How can a small protein grip a surface that is partly oily and partly charged? The site considered here is mostly helical, with leucines, a methionine and aromatic rings lying among arginines, a lysine and several acids. A binder has to cover the nonpolar groups while leaving the charged ones either water or a suitable partner. The target is a winged helix-turn-helix transcriptional regulator from Haladaptatus, or possibly one domain of it, and the binder is an 87-residue minibinder.

Target sequence: MELLSRRYAMQLICVVGAIGPVRYNEIEDTFGDASSSTLSSRLEDLAEAGYLSREQYAEIPPRVEYKLTEKGEQLCHRLEPLLEWVEEHEEQ

Starting binder sequence: SNDEAEKKLGIEFAIALTAVLVDLVDQLTDKDLEKIAELLEDMAKDVSPPFAQILRDFANFLRNVRGMSKKKLRKAFENYIKKLENQ

Here is the predicted structure of the unmutated complex.
């Protein structure tokens, strides 16, 4: 349980890359075990470091979307082999 | 880019991965530790310097703990997490 929540940091950028552009609520549904404050903090850190772009659209209610930058796509590409290794070992 | 955000992401990544390794410790071989270290060094080539340094330090740590018994390896991982949390 606790270890799964810590893995969200590794998986978050690749989930955005697979789905994106993606709304915060869609990310929250994917990571239902993580608190909204934890997810918001991770998204903010990734955006500040330049791995995500955040767009806000003036709708009612306002819509916020995230997508990978080119830098974020490169990081996601490097993470994929590591995540695959983890998933294979956890299934055994 | 923001060096503080890069450093924070690197530390949290290293904590998260080490926690997974604690969970898998009974299955890990020295070859697994070396493979993970190689992946971390490859990743370091494509990230900004603060993140890259954390990845290289992590890879060095994984290589330094090869040969440990599973009991010692688990403790080394747990101590590494504590070290990262204090940064």
């Amino acid at each position: 349980m606790e270890l799964l929540s810590r893995r969200y940091a590794m998986q978050l950028i690749c989930v955005v890359g697979a789905i994106g552009p993606v709304r915060y609520n869609e990310i929250e549904d994917t990571f239902g075990d993580a608190s909204s404050s934890t997810l918001s903090s991770r998204l903010e850190d990734l955006a500040e470091a330049g791995y995500l772009s955040r767009e806000q659209y003036a709708e009612i209610p306002p819509r916020v979307e995230y997508k990978l930058t080119e830098k974020g796509e490169q990081l996601c590409h490097r993470l994929e082999p590591l995540l695959e290794w983890v998933e294979e070992h956890e299934e055994q | 880019s923001n060096d503080e955000a890069e450093k924070k992401l690197g530390i949290e990544f290293a904590i998260a991965l080490t926690a997974v390794l604690v969970d898998l410790v009974d299955q890990l071989t020295d070859k697994d530790l070396e493979k993970i270290a190689e992946l971390l060094e490859d990743m370091a080539k494509d990230v900004s310097p603060p993140f890259a340094q954390i990845l290289r330090d992590f890879a060095n740590f994984l290589r330094n703990v090869r040969g440990m018994s599973k009991k010692k390896l688990r403790k080394a991982f747990e101590n590494y997490i504590k070290k990262l949390e204090n940064q």

Nothing here is measured in a laboratory: the structures are computed, and each effect is judged from a prediction of the interface.

The binder meets the target mainly through helices 1 and 2, with a little contact from its loops and helix 3. Every edit is to the binder. Each mutant is made from, and compared with, the best design so far, called the incumbent, which at first is the starting design.

Binder E12, in helix 1, forms a salt bridge with the target's R42. What happens when E12D shortens the acid by one carbon?

Result: Predicted binding is about the same, and the incumbent stays. D12 still pairs with R42, though it also lies near the like charge of the target's D45. Either length of acid seems acceptable.

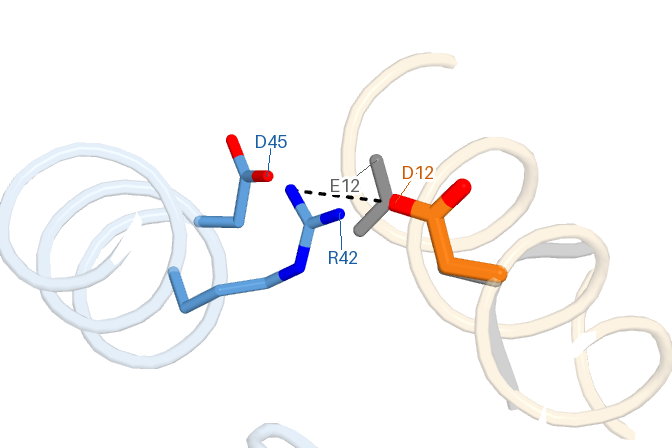
E12D beside the target's R42 and D45, with the old side chain gray, the new one orange and target residues blue, as in all the close-ups. Throughout, dashed lines are the polar contacts of just the one model drawn; the text follows the consensus of the predictions, so the two can differ.

Binder L39, in helix 2, rests against the target's P81 and L82. What does L39G do by removing the side chain?

Result: The edit is predicted to impair binding severely and is dropped. The mutant cannot be placed on the target with confidence, so there are no new contacts to read. Glycine probably leaves a nonpolar patch uncovered, and its flexibility may also weaken the helix.

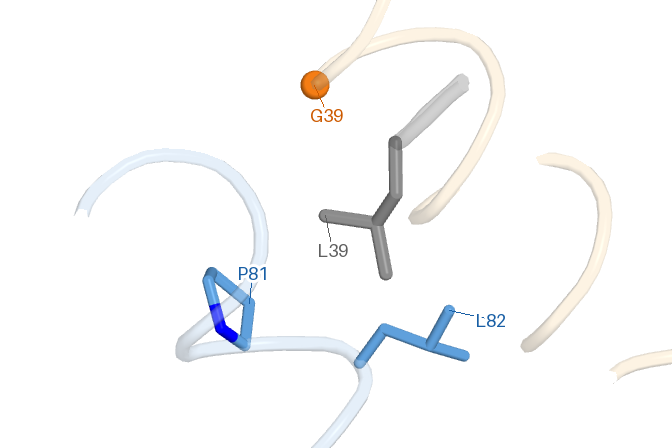
L39G with the target's P81 and L82.

Back in helix 1, where binder E12 pairs with the target's R42, how does the charge reversal E12R fare?

Result: Arginine is predicted to impair binding, and the incumbent keeps its glutamate. No reliable arrangement of the complex emerges. A likely cause is repulsion between the new positive charge and R42.

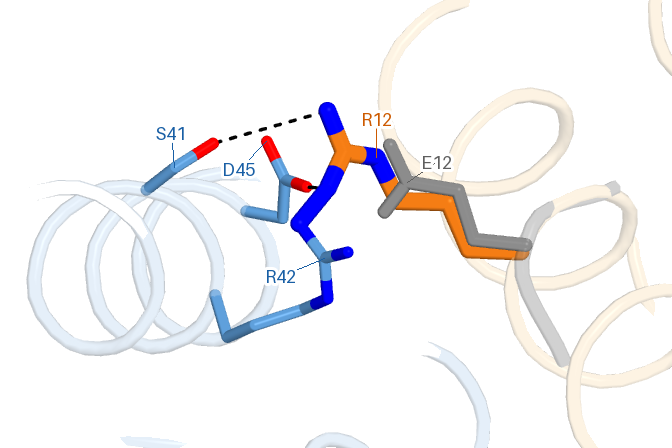
E12R with the target's S41, R42 and D45.

Binder V20, further along helix 1, touches the target's R7 and V86. Does the longer, more flexible side chain of V20M make a difference?

Result: Binding is predicted to be essentially unchanged, so valine remains. M20 meets the same target residues, which suggests that there is room for the extra length but little to gain from it.

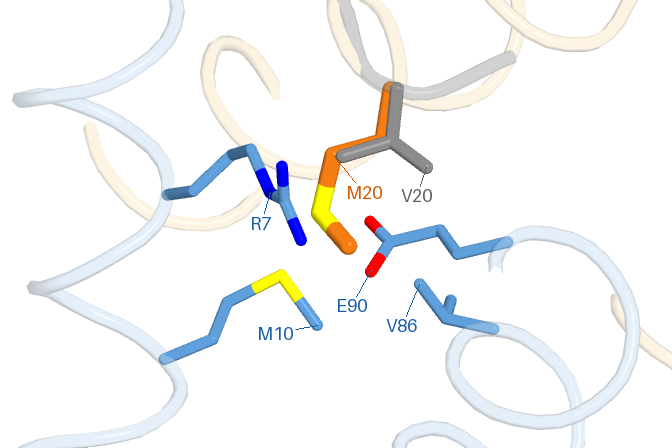
V20M with the target's R7, M10, V86 and E90.

What if E12N replaces the binder's salt-bridging partner for target R42 with a neutral amide?

Result: The prediction hardly moves, and the incumbent stands. N12 gives up the bridge and hydrogen-bonds to the target's D45, while elsewhere binder D23 gains a salt bridge with target R7. The original ion pair appears replaceable: position 12 accepts either acid or this amide, though not arginine.

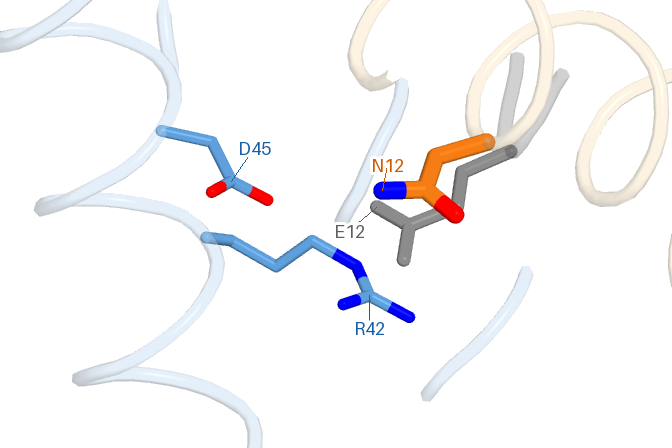
E12N with the target's R42 and D45.

Binder D42, in helix 2, only grazes the target's R78. What comes of neutralizing it with D42N?

Result: This edit is predicted to improve binding, and the mutant becomes the incumbent. N42 is just as marginal a contact. The gains lie elsewhere: binder I15 and E85 engage the target's R6, and binder A16 reaches target M10. The local contacts do not explain the improvement.

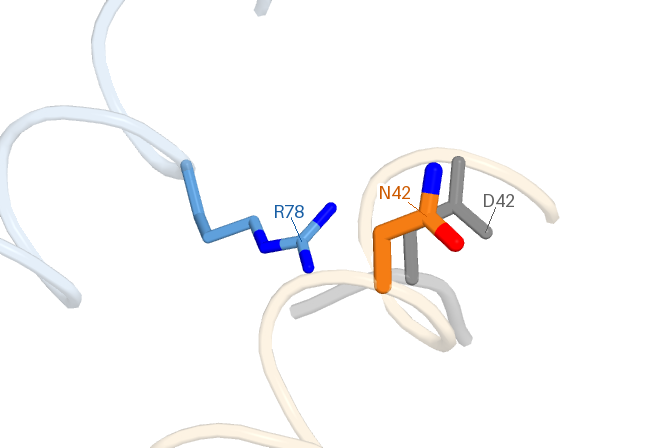
D42N with the target's R78.

Binder F13, in helix 1, lays its ring against the target's M10, L79 and L82. Can methionine do the same job in F13M?

Result: No appreciable change in binding is predicted, and the edit is set aside. M13 keeps M10 and L79 but loses L82, while binder M43 picks up target L75. This patch seems to accept a flexible nonpolar chain as readily as a ring.

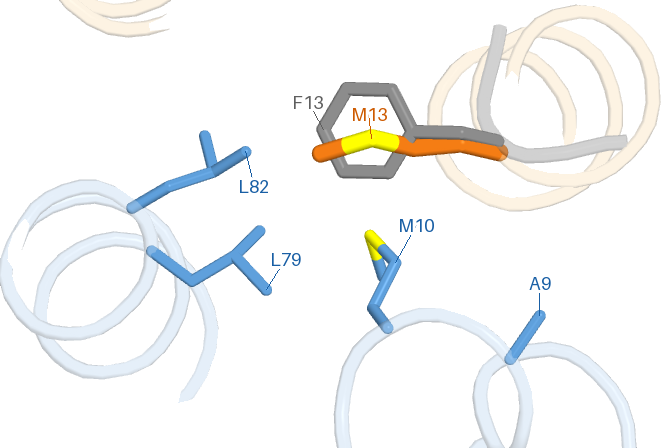
F13M with the target's A9, M10, L79 and L82.

In the incumbent, binder V20 leans on the target's V86. How is a polar group received there, with V20Q?

Result: The mutant is predicted to bind about as well as the incumbent, which stays. Q20 keeps the V86 contact and hydrogen-bonds to the target's E90, while binder I15 and A16 lose their contacts with the target. Since valine, methionine and glutamine all serve, position 20 probably lies at a forgiving edge of the interface.

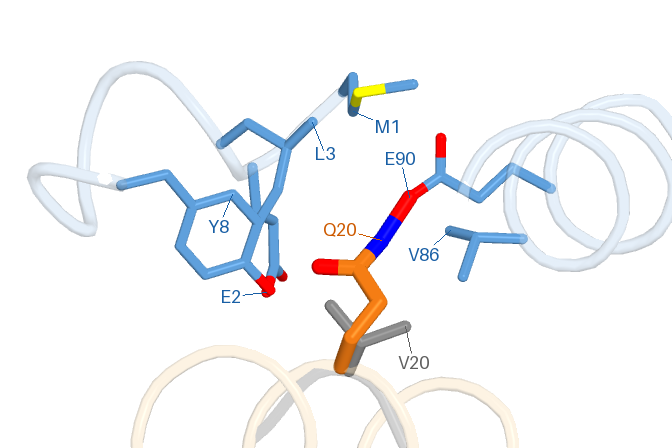
V20Q with nearby target residues, including V86 and E90.

Binder A16, in helix 1, sits against the target's R6 and M10. What follows from adding bulk with A16V?

Result: Predicted binding holds level, and alanine is retained. V16 touches the target's R7 and M10, and binder I15 and E85 let go of target R6. The extra bulk apparently rearranges contacts without a net benefit.

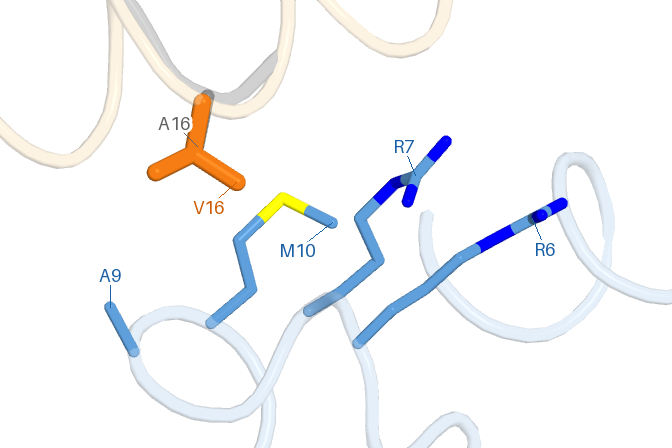
A16V with the target's R6, R7, A9 and M10.

Binder I36, in helix 2, is one of several side chains around the target's W85. What is the effect of trimming one carbon with I36V?

Result: The smaller residue is predicted to improve binding, so the incumbent now carries D42N and I36V. V36 still touches W85, binder L24 gains contact with target E90, and binder D32 hydrogen-bonds to target H89. Valine may let the helices settle more comfortably around the tryptophan. The contacts that appeared with D42N are absent here, so they seem dispensable.

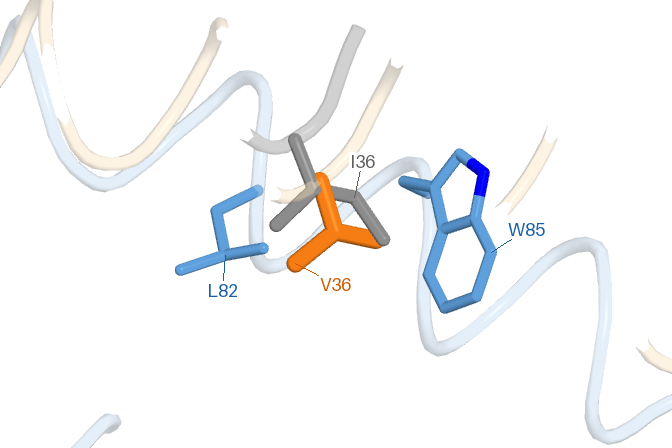
I36V with the target's L82 and W85.

In helix 1, binder A5 touches the target's D45 and E48, and binder L9 lies against target D45, L46 and Y51. In helix 2, binder N42 just brushes target R78. How does a mutant with A5Q, L9Y and N42Y together fare?

Result: The combination is predicted to impair binding greatly and is discarded. Its placement on the target is too uncertain to read contacts from. All three side chains grow, so crowding is plausible, but no single edit can be blamed from this mutant.

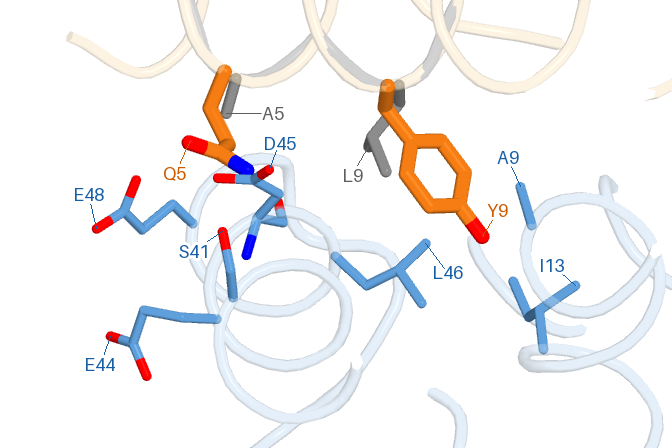
L9Y and A5Q laid onto the earlier design's pose, with target residues including D45, L46 and E48.

Binder L17, in helix 1, contacts the target's M10 and L82. What happens when L17Q puts an amide of similar size in that place?

Result: Glutamine is predicted to impair binding, so leucine stays. Q17 keeps L82 but loses M10, and elsewhere binder K8 comes near the like charge of target R42. An amide in these nonpolar surroundings probably sheds water without finding a hydrogen-bond partner in return.

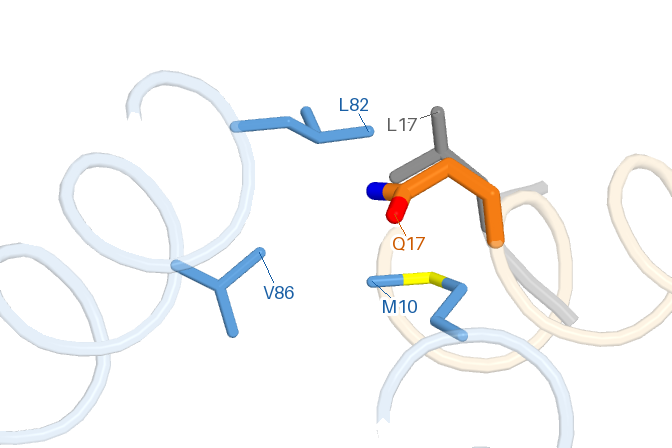
L17Q with the target's M10, L82 and V86.

Binder M43, in helix 2, lies along the target's R78 and L79. Does the branched side chain of M43I change matters?

Result: The edit is neutral for predicted binding and is not adopted. I43 keeps both contacts and also reaches the target's L82. Either nonpolar shape seems to fit, and an added contact need not mean a better design.

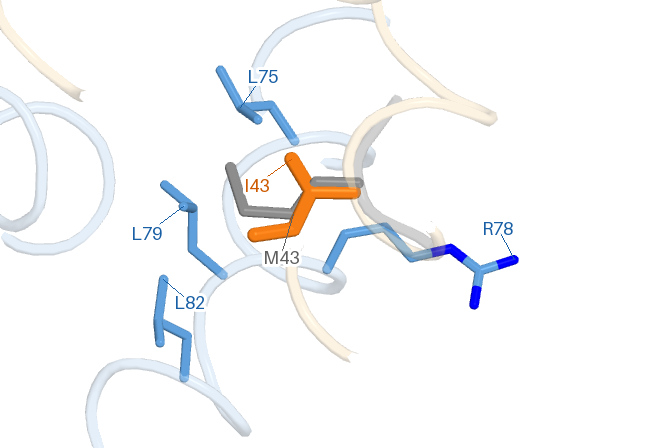
M43I with the target's L75, R78, L79 and L82.

What does A5Q do on its own, where the binder's alanine sits against the target's D45 and E48?

Result: Alone, it is predicted to impair binding, and the incumbent is kept. Q5 hydrogen-bonds to E48 but loses D45, and binder E6 slips off the target's A49. The longer side chain may displace the start of helix 1, at a cost the hydrogen bond does not repay. It may also account for part of the larger loss with A5Q, L9Y and N42Y.

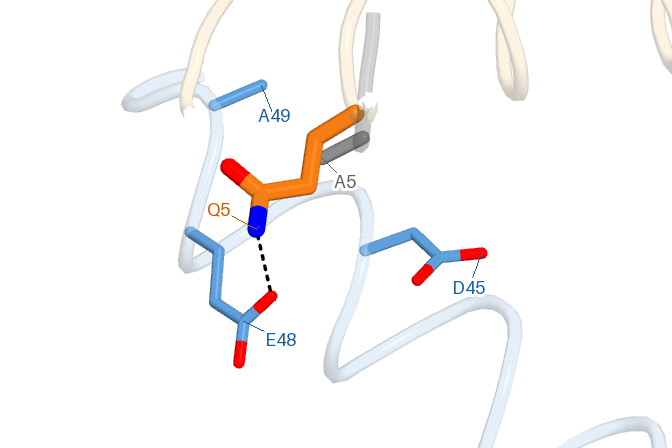
A5Q with the target's D45, E48 and A49.

Binder F13 touches the target's M10, L79 and L82, and binder M43 touches target R78 and L79. Binder D46, in helix 2, lies against that same R78 and forms a salt bridge with it. What do F13M, M43I and D46V do together?

Result: Together they are predicted to improve binding, and all three enter the incumbent. M13 touches only L79, I43 adds L82, and V46 trades the salt bridge for contact with the target's Q74 and R78. Binder S48 gains a backbone hydrogen bond to target Y51. Valine may suit the hydrocarbon portions of those long polar side chains. However, although F13M and M43I were each neutral earlier, D46V is not tested alone, so the credit belongs to the combination.

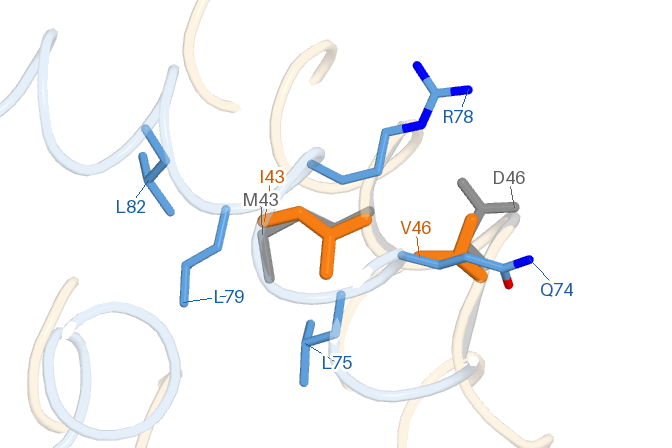
M43I and D46V with the target's Q74, L75, R78, L79 and L82.

Binder Q27, at the end of helix 1, makes only glancing contact with the target's H89 and Q92. What does the nonpolar replacement Q27L bring?

Result: Binding is expected to stay much as it is, and glutamine remains. L27 only skims H89, and binder S48 loses its backbone hydrogen bond to target Y51. The position is probably too peripheral for leucine to bury much surface.

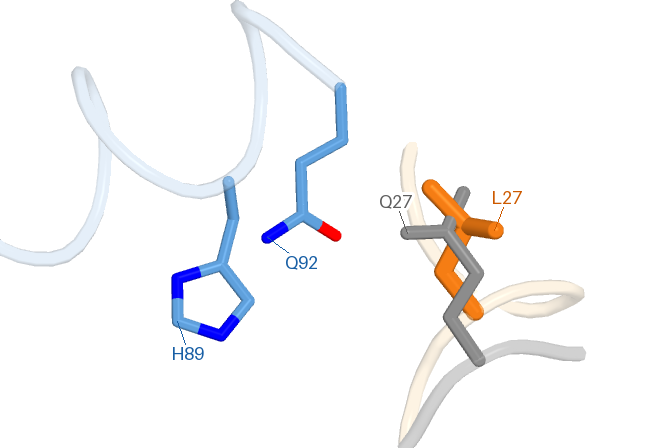
Q27L with the target's H89 and Q92.

Binder L39 now contacts the target's P81, L82 and W85. How does an aromatic ring fare there, with L39F?

Result: Phenylalanine is predicted neither to improve nor to impair binding noticeably, so the incumbent stands. F39 covers the same residues, and binder K35 gains contact with W85. Taken with the glycine mutant, this suggests that position 39 needs nonpolar bulk but allows some choice of shape.

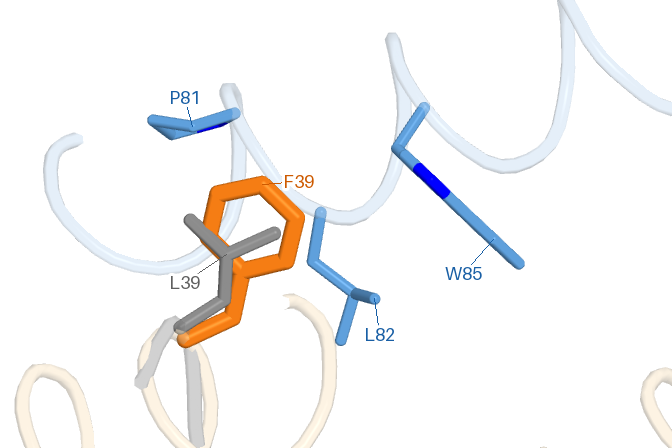
L39F with the target's P81, L82 and W85.

In the incumbent, binder K35 of helix 2 scarcely reaches the target's W85. Does K35R, which keeps the charge, alter anything?

Result: Predicted binding is much the same, and lysine is kept. Arginine can stack on a tryptophan ring, but R35 stays at the fringe of W85, probably too far out to matter.

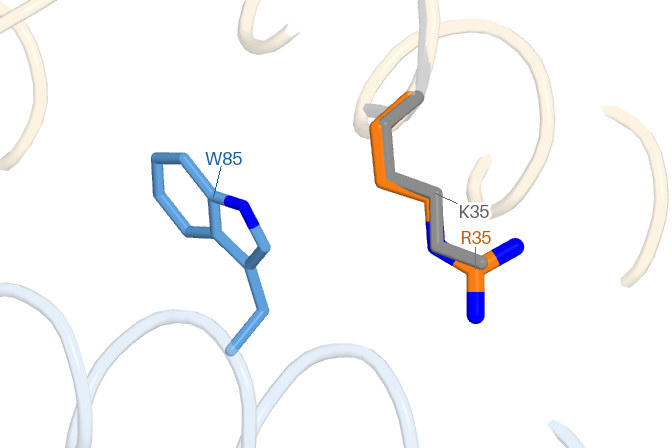
K35R with the target's W85.

Binder E6, in helix 1, touches the target's A49 and Y51, hydrogen-bonds to Y51 and forms a salt bridge with target K71. Binder L17 meets target M10 and L82, and binder V36 meets target W85. What is the joint effect of E6R, L17I and V36I?

Result: This set is predicted to impair binding sharply, and the incumbent is unchanged. I17 and I36 keep their positions' partners. The binder's new R6 holds A49 and hydrogen-bonds to its backbone but loses Y51 and K71, as does binder S48. The charge reversal near K71 is a plausible cause, yet V36I also undoes an earlier gain, and none of the edits is isolated here.

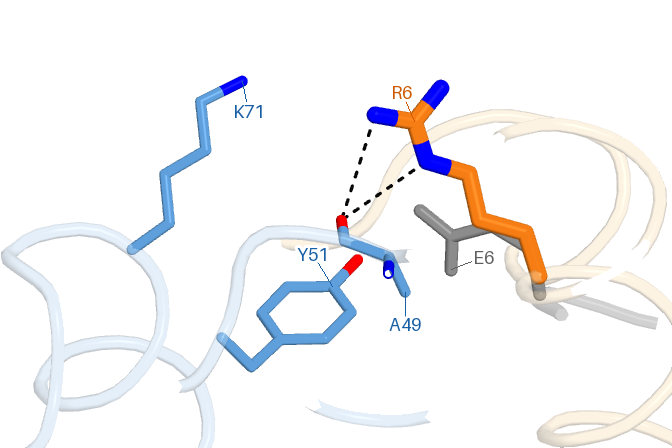
E6R with the target's A49, Y51 and K71.

The best design overall is therefore the incumbent carrying F13M, I36V, D42N, M43I and D46V. It is predicted to bind far better than the start, and its interface is modelled with confidence.

Final binder sequence: SNDEAEKKLGIEMAIALTAVLVDLVDQLTDKDLEKVAELLENIAKVVSPPFAQILRDFANFLRNVRGMSKKKLRKAFENYIKKLENQ

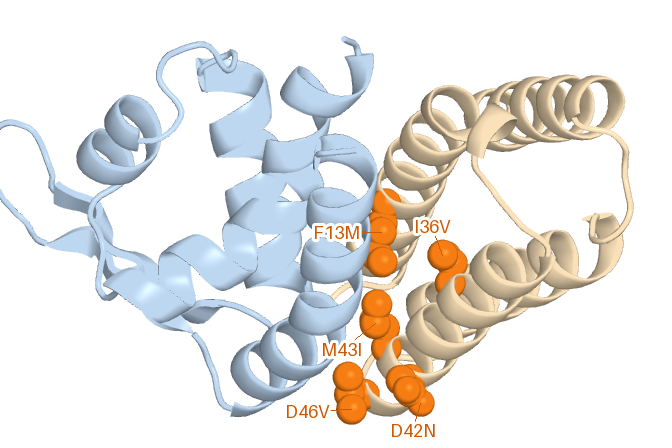
The whole final complex, with the target pale blue, the binder pale orange and the side chains that differ from the start as orange spheres.

So what does this target want from a binder? The predictions favor nonpolar cover for the target's M10, L79, P81, L82 and W85. Binder position 39 needs bulk, whether leucine or phenylalanine, and position 17 prefers leucine to glutamine. Position 13 accepts phenylalanine or methionine, and position 43 methionine or isoleucine. Around the target's W85, where binder L21, L24 and L28 also gather, valine is favored over isoleucine at 36. Near the target's R78, the preferred design has asparagine at 42 and valine at 46, the latter supported only alongside M13 and I43.

At the start of helix 1, the predictions favor a small residue at 5 and an acid or neutral amide at 12. Binder L9, E6 and S48 are worth preserving around the target's Y51 and K71, although none is tested singly. Binder positions 16, 20, 27 and 35 tolerate the replacements tried. The edits to avoid are those that strip the side chain from 39, put an amide into the nonpolar patch at 17, lengthen 5 to glutamine, or point an arginine at the target's R42 or, less certainly, its K71.